# Nanobody replacements against an Actinomycetes monooxygenase

The target is a monooxygenase from Actinomycetes.

Target sequence: MTILYVLDVVDFVPLAKAAADNPDVNVVRRGPYYEVTCHHTLEIDRTATGLRNALWFSSVAAIQSGRVTRWDKEVLCIEPSIEWSGAAVVTNREGRRA

Starting nanobody, numbered sequentially along the chain: ELQLVESGGGLVQAGGSLTVSCAASGDISRIIWMGWSRQAPGKERELVAEIFSDGGTNYADTVKGRFTISRDNAKNTLYLQMNSLKPEDTAMYYCAALVLRRSGRLTLHWGQGTQVTVSG

Modelled complex:
Amino acid sequence: MTILYVLDVVDFVPLAKAAADNPDVNVVRRGPYYEVTCHHTLEIDRTATGLRNALWFSSVAAIQSGRVTRWDKEVLCIEPSIEWSGAAVVTNREGRRA
Amino acid sequence: ELQLVESGGGLVQAGGSLTVSCAASGDISRIIWMGWSRQAPGKERELVAEIFSDGGTNYADTVKGRFTISRDNAKNTLYLQMNSLKPEDTAMYYCAALVLRRSGRLTLHWGQGTQVTVSG
């Protein structure tokens, strides 16, 4: 499961739009965020969003589930976390976020 | 339910101008974004121009200065004015709209497209 959050502001609508274009991706507004959910690898090309580099690298507010494998000027790629019964306990050494 | 119907495509000479239109009907009150994309044979669909709920616009570099996106809210119609057309602008042009459903879900809707062919 991949779960990421994008601020619900006009500047980041292009990311939400690019995500919603994928039929395997669910995008739902929750409070001040768009919640982007995918059961598979989430891949969003920067060119599909049209975002300039500054907004592109600022576009993800949080990642609740999944691991960023690539985030460069061309693509954002997030692989799903494996759901483990009880074994997937989140342990933060210092409250770190991905 | 939202329907998007494009029109205004056709054959035009290089250096010429053309306006394509997209009429939106149905549940249009929740549209937060609209845009034009194009797809040439054998190529990926590419975003050409977009307009946001606040009226802001963006363009692909390949069309900047030649194309203008606009929206007439009274007619619920999106326009793309294409000037100084080149053979490489030949493509099927698609209208798209991003809808915020009452459930909070975002859904992207596409029209059927209108063909633009630039000869010459």
């Amino acid at each position: 499961m991949t779960i990421l959050y994008v601020l619900d502001v006009v500047d980041f609508v292009p990311l939400a739009k690019a995500a919603a274009d994928n039929p395997d991706v669910n995008v739902v507004r929750r409070g001040p965020y768009y919640e982007v959910t995918c059961h598979h690898t989430l891949e969003i090309d920067r060119t599909a969003t049209g975002l300039r580099n500054a907004l592109w690298f600022s576009s993800v507010a949080a990642i609740q589930s999944g691991r960023v494998t690539r985030w460069d000027k061309e693509v954002l790629c997030i692989e799903p976390s494996i759901e483990w019964s009880g074994a997937a306990v989140v342990t933060n050494r210092e409250g770190r976020r991905a | 339910e939202l329907q998007l119907v494009e029109s205004g495509g056709g054959l035009v000479q290089a250096g010429g101008s053309l306006t394509v239109s997209c009429a939106a009907s149905g549940d249009i009150s929740r549209i937060i974004w609209m845009g034009w994309s194009r797809q040439a044979p054998g190529k990926e669909r590419e975003l050409v121009a977009e307009i946001f709920s606040d009226g802001g616009t963006n363009y692909a570099d390949t069309v900047k200065g030649r194309f203008t996106i606009s929206r007439d809210n009274a007619k619920n119609t999106l326009y793309l004015q294409m000037n100084s057309l080149k053979p490489e602008d030949t493509a099927m042009y698609y209208c798209a709209a991003l809808v915020l459903r009452r459930s909070g879900r975002l859904t992207l809707h596409w029209g059927q497209g209108t063909q633009v062919t630039v000869s010459g």

All structures and binding changes are computed rather than measured, and reflect how a structure prediction model judges each variant's interface.

## Round 1: S29F

Binder S29, in CDR1, has no consistent contact with the target. Replacing it with phenylalanine gives a large predicted gain, and this variant becomes the parent, the design on which further replacements are made.

F29 only grazes target R29, while its binder neighbor R30 gains a salt bridge with target D8. So little direct contact hardly explains the gain; the ring may instead help settle the shape of CDR1.

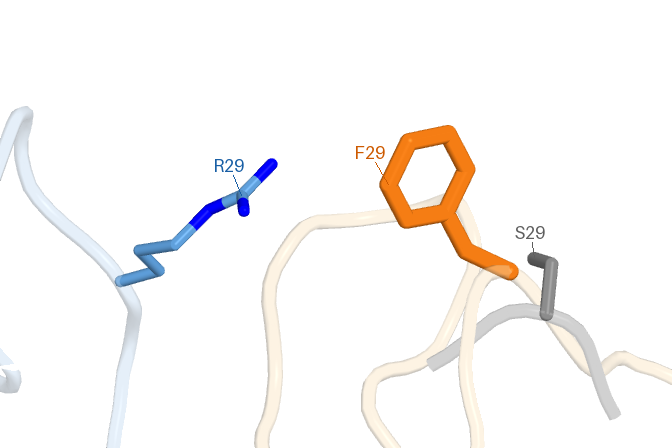
S29F beside target R29, with the old binder laid onto the new pose, the old side chain in gray, the new one in orange and the target in blue. Throughout, dashed lines are the polar contacts of just the one model drawn; some don't hold up in repeat predictions, and the text doesn't count them.

## Round 2: W33Q

Binder W33, also in CDR1, rests against V13 and K17 on a target helix. Glutamine here is predicted to weaken binding greatly, and the parent stays.

The variant cannot be placed on the target with confidence. A smaller, polar side chain probably cannot replace the broad indole surface that covers the valine and the lysine's hydrocarbon stem.

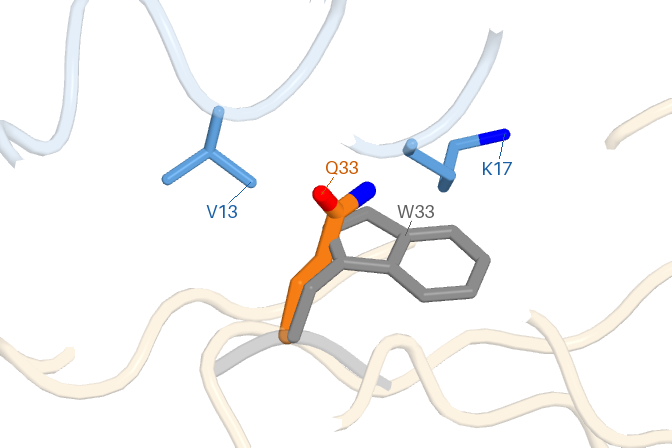
W33Q laid onto the parent's pose, with target V13 and K17.

## Round 3: L108Y

In CDR3, binder L108 lies against target K17, A20 and D21. Tyrosine leaves predicted binding about level, so the parent keeps leucine.

Y108 meets the same residues. This part of the helix seems to have room for a ring without offering it any extra benefit.

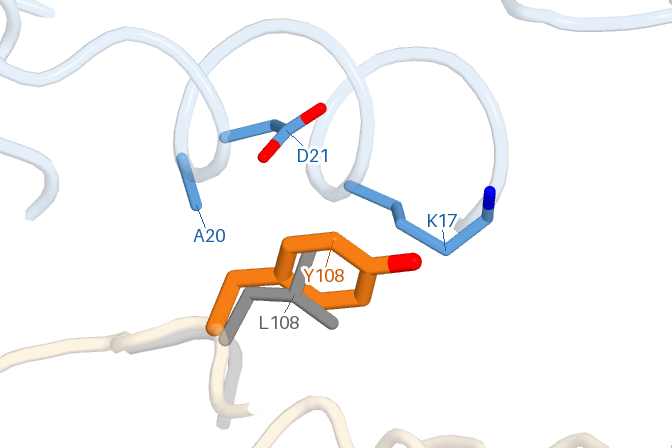
L108Y with target K17, A20 and D21.

## Round 4: I32F

Binder I32, in CDR1, sits against target V13. Phenylalanine brings a large predicted loss and is set aside.

No reliable bound arrangement emerges. The longer, rigid ring may not fit the space that a compact, branched side chain fills beside the helix.

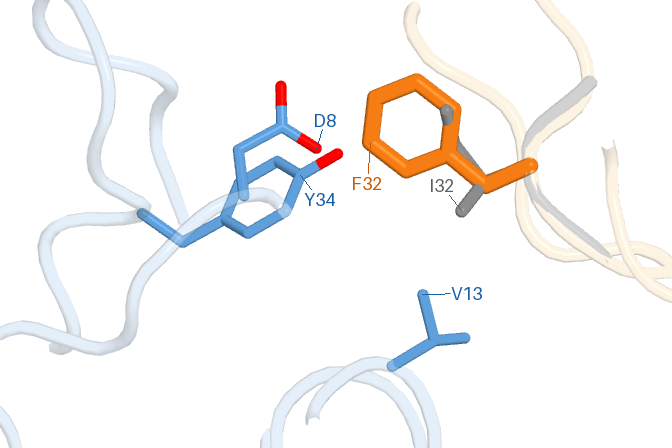
I32F laid onto the parent's pose, with target D8, V13 and Y34.

## Round 5: F52W

Binder F52, in CDR2, covers a nonpolar patch formed by target V10, V13 and P14. Enlarging it to tryptophan is predicted to weaken binding sharply, so F52 stays.

W52 still reaches V13 and P14 but loses V10, and binder I32 and W33 both lose their packing against target V13. The bigger ring likely pushes its neighbors away from the patch they share.

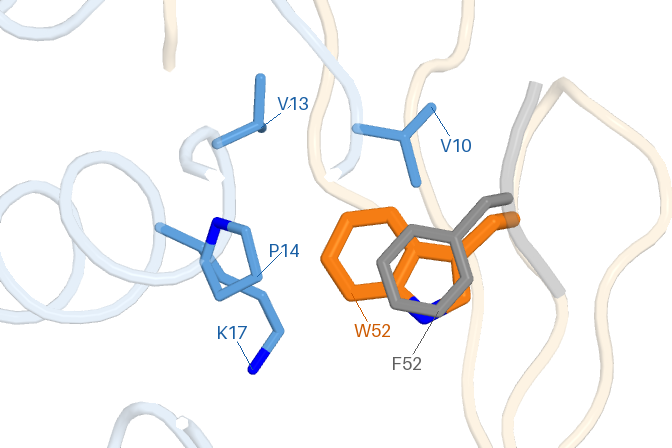
F52W with target V10, V13, P14 and K17.

## Round 6: W33F

Phenylalanine now replaces binder W33, which contacts target V13 and K17. The result is a large predicted loss, and tryptophan is retained.

The variant's placement is uncertain. Taken with W33Q, this suggests that an aromatic ring alone is insufficient, and that the size and shape of the indole matter.

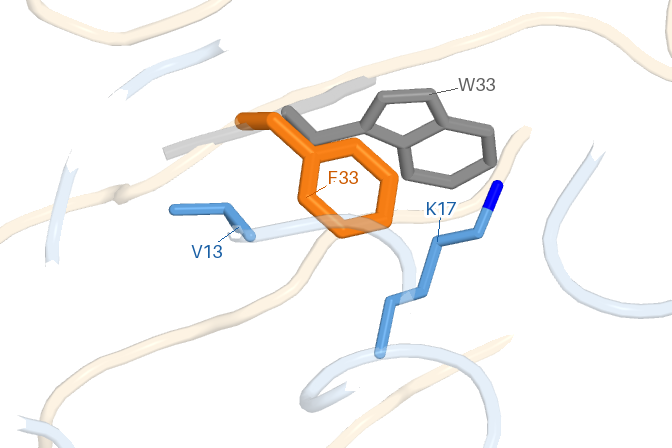
W33F with target V13 and K17.

## Round 7: R105L

Binder R105, in CDR3, forms a hydrogen bond to N26 on a target strand. Leucine is predicted to weaken binding and is not carried forward.

L105 only brushes target N26, V27 and V28, and the salt bridge from binder R30 to target D8 disappears. Leucine's side chain cannot form hydrogen bonds, which plausibly contributes to the loss.

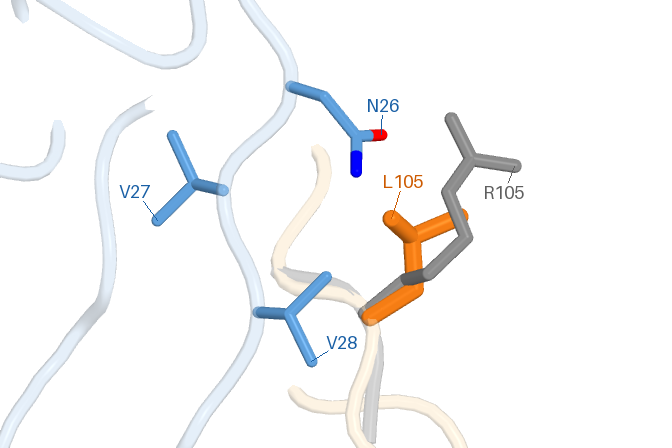
R105L with target N26, V27 and V28.

## Round 8: G104D

Binder G104, in CDR3, shares a backbone hydrogen bond with target R29. Aspartate is predicted to strengthen binding, and the parent now carries both S29F and G104D.

D104 keeps the backbone bond, lies against R29 and forms a salt bridge with it. Adding an opposite charge where the backbones already pair is the likely benefit. The bridge between binder R30 and target D8 is lost here too, so it appears dispensable.

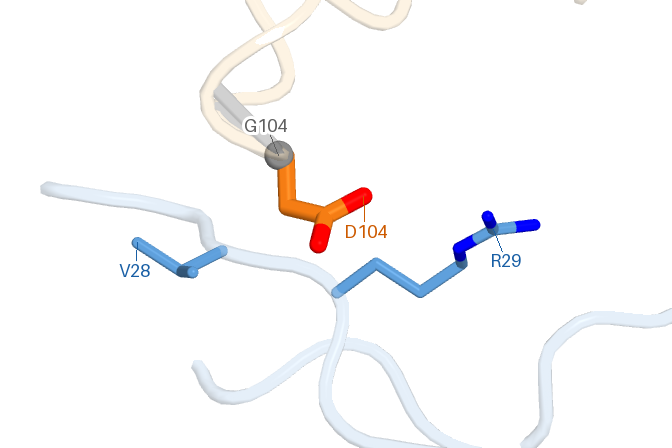
G104D with target V28 and R29.

## Round 9: R105F

Binder R105 still forms its hydrogen bond to target N26 in the new parent. Phenylalanine in its place produces a large predicted loss, and arginine stays.

The modelled complex is too uncertain to show contacts. Like leucine, phenylalanine has no polar group for N26, and its rigid bulk may further disturb the backbone pairing on either side.

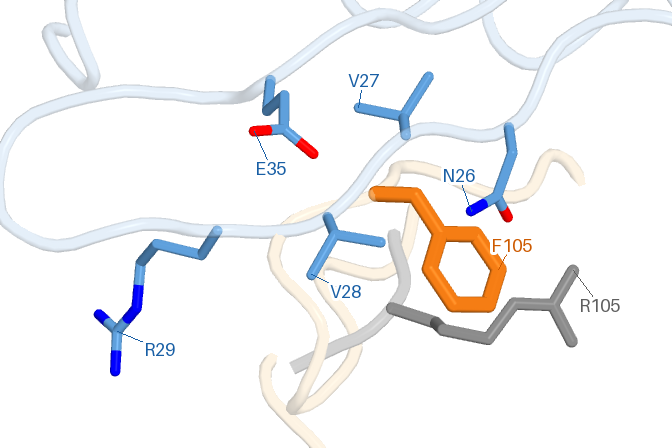
R105F laid onto the parent's pose, with target N26, V27, V28, R29 and E35.

## Round 10: L106F

Binder L106, in CDR3, makes a backbone hydrogen bond with target V27 and nestles against V27 and Y34. With phenylalanine, predicted binding falls steeply, and the parent is unchanged.

No dependable pose is found. A ring may be too wide for this spot, and making room for it could pull the paired backbones apart.

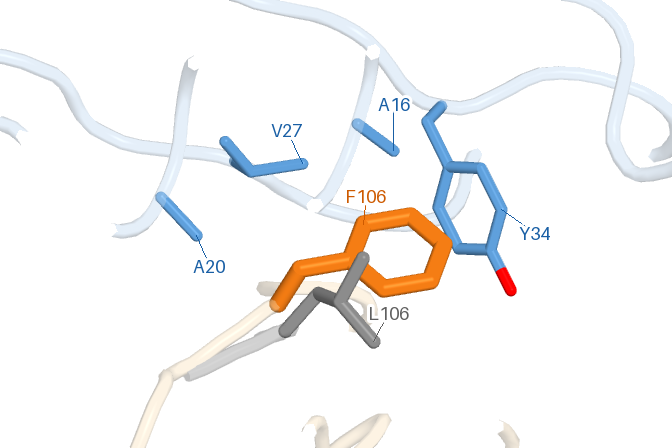
L106F laid onto the parent's pose, with target A16, A20, V27 and Y34.

## Round 11: S53Y

Binder S53, in CDR2, makes only glancing contact with target V10. Tyrosine gives a large predicted loss, so serine remains.

Y53 lies against V10 and forms a hydrogen bond to its backbone. These added contacts do not explain the result, though fitting the ring may carry a cost in loop shape.

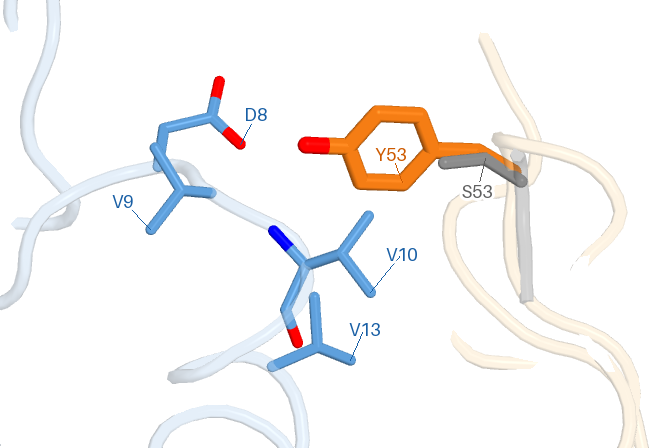
S53Y with target D8, V9, V10 and V13.

## Round 12: D104P

Binder D104 engages target R29 through a backbone hydrogen bond, packing and a salt bridge. Proline is predicted to weaken binding severely, and the parent keeps aspartate.

The variant has no trustworthy placement. Glycine also lacks a charge yet pairs with R29, so proline probably does further harm through its constrained backbone and missing amide hydrogen.

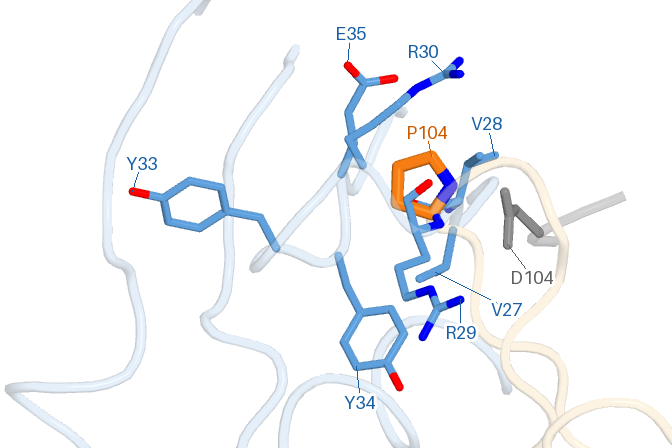
D104P laid onto the parent's pose, with target R29 and nearby residues including V27, V28 and Y34.

## Round 13: D54V

Binder D54, in CDR2, leans on target V10. A large predicted loss follows its replacement with valine, which is dropped.

V54 still contacts V10, and binder W110 gains a hydrogen bond to target D21, so the contacts leave the loss unexplained. Aspartate may suit the CDR2 turn better than a beta-branched, nonpolar residue does.

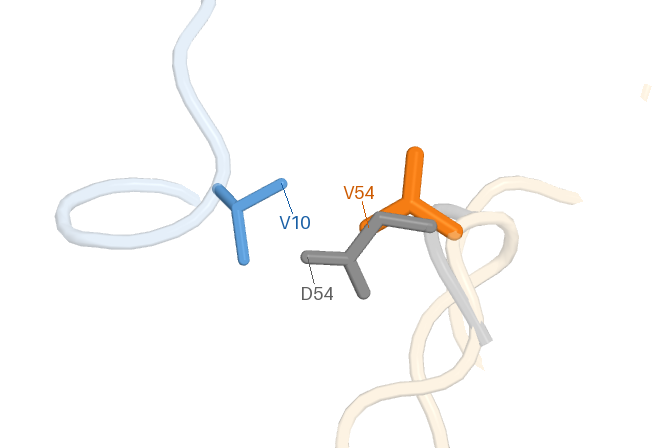
D54V with target V10.

## Round 14: L98Y

Binder L98, in CDR3, rests against target K17. Tyrosine is predicted to weaken binding greatly, leaving the parent as it is.

The binder's position becomes uncertain. Binder W33 and L108 also meet K17, so there may be little room for a bulky ring among them.

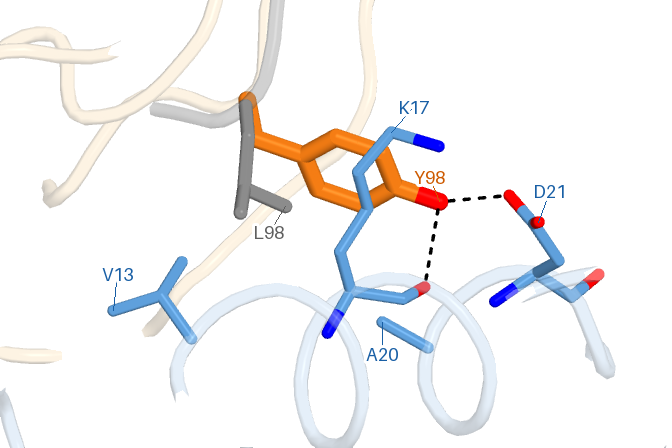
L98Y with target V13, K17, A20 and D21.

## Round 15: L98M

Methionine next replaces binder L98 at its contact with target K17. The predicted loss is large, and leucine stays.

M98 keeps K17 and also reaches target A20, which does not account for the outcome. Together with L98Y, this suggests that the position depends on leucine's compact, branched shape.

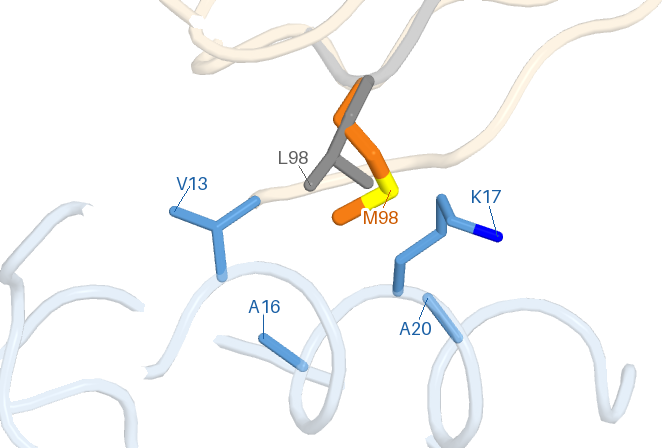
L98M with target V13, A16, K17 and A20.

## Round 16: W33R

Binder W33, lying over target V13 and K17, is replaced with arginine. This brings a large predicted loss and is not kept.

No convincing complex is modelled. Like glutamine and phenylalanine, arginine probably fails to reproduce the indole's fit, and its positive charge may also be repelled by K17.

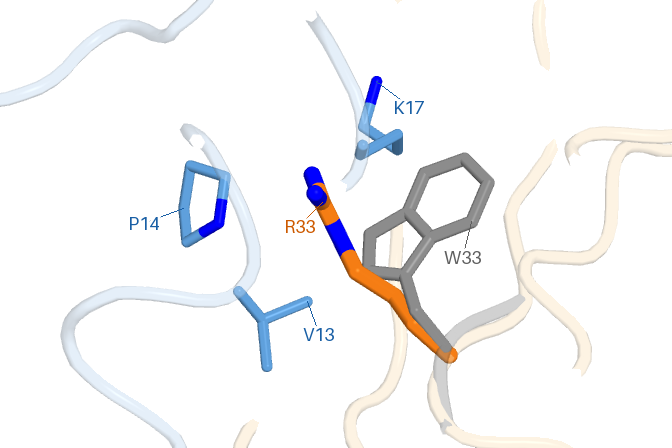
W33R laid onto the parent's pose, with target V13, P14 and K17.

## Round 17: L106M

Binder L106 pairs with the backbone of target V27 and sits against V27 and Y34. Methionine is predicted to weaken binding sharply, so leucine is retained.

M106 preserves all these contacts, which therefore offer no explanation. As with L106F, the difference may lie in shape, and a flexible methionine also costs more to hold still.

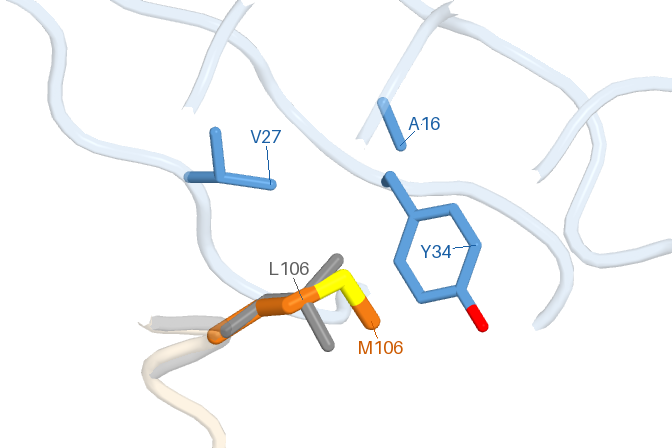
L106M with target A16, V27 and Y34.

## Round 18: L98G

Glycine removes the side chain that binder L98 sets against target K17. The outcome is a large predicted loss, and the parent stands.

The variant cannot be positioned reliably. Glycine likely leaves a gap and loosens the base of CDR3. With tyrosine and methionine also disfavored, the site appears closely matched to leucine.

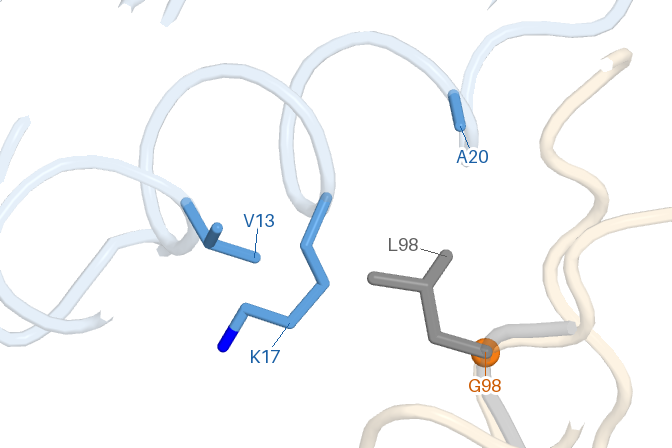
L98G with target V13, K17 and A20.

## The resulting design

The best design carries S29F and G104D. It shows a large predicted gain over the start, and its interface is modelled with confidence.

Final sequence: ELQLVESGGGLVQAGGSLTVSCAASGDIFRIIWMGWSRQAPGKERELVAEIFSDGGTNYADTVKGRFTISRDNAKNTLYLQMNSLKPEDTAMYYCAALVLRRSDRLTLHWGQGTQVTVSG

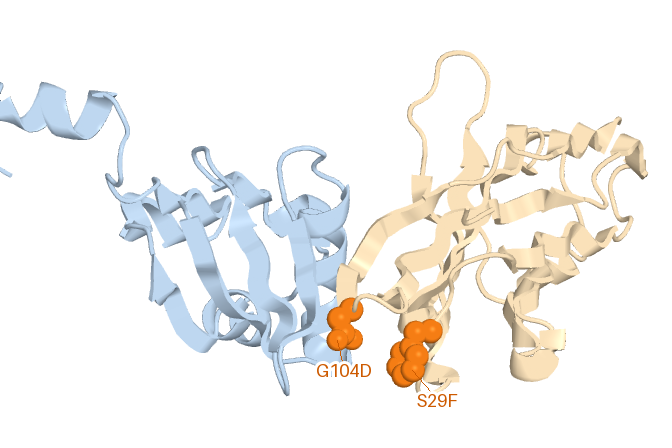
The whole final complex, with the target in pale blue, the binder in pale orange and the S29F and G104D side chains as orange spheres.

## What this target wants from a binder

The predictions favor closely fitted nonpolar side chains along the target's helical surface from V10 to D21. Binder F52 covers target V10, V13 and P14, binder I32 and W33 meet V13, and binder W33, L98 and L108 gather around K17. Position 33 favors tryptophan and position 98 leucine over every alternative tried, while 108 accepts leucine or tyrosine. Nearby, small, polar S53 and D54 are preferred. Phenylalanine is favored at binder position 29, probably for an indirect effect on CDR1.

Along the target strand from N26 to R29, the predictions favor backbone pairing through binder positions 104 and 106. The preferred side chains are aspartate at 104 for target R29, a hydrogen-bonding arginine at 105 for target N26, and leucine at 106 for target V27 and Y34. Binder L100 also rests against target R29, and binder R30 brings a like charge near it, but neither position is tested.

The predictions argue against larger rings at binder positions 32, 52, 53, 98 and 106, methionine at 98 or 106, glycine at 98, proline at 104, and nonpolar replacements at 54 or 105. Several variants keep or add contacts and still lose predicted binding, so side-chain shape appears a better guide here than extra contact alone.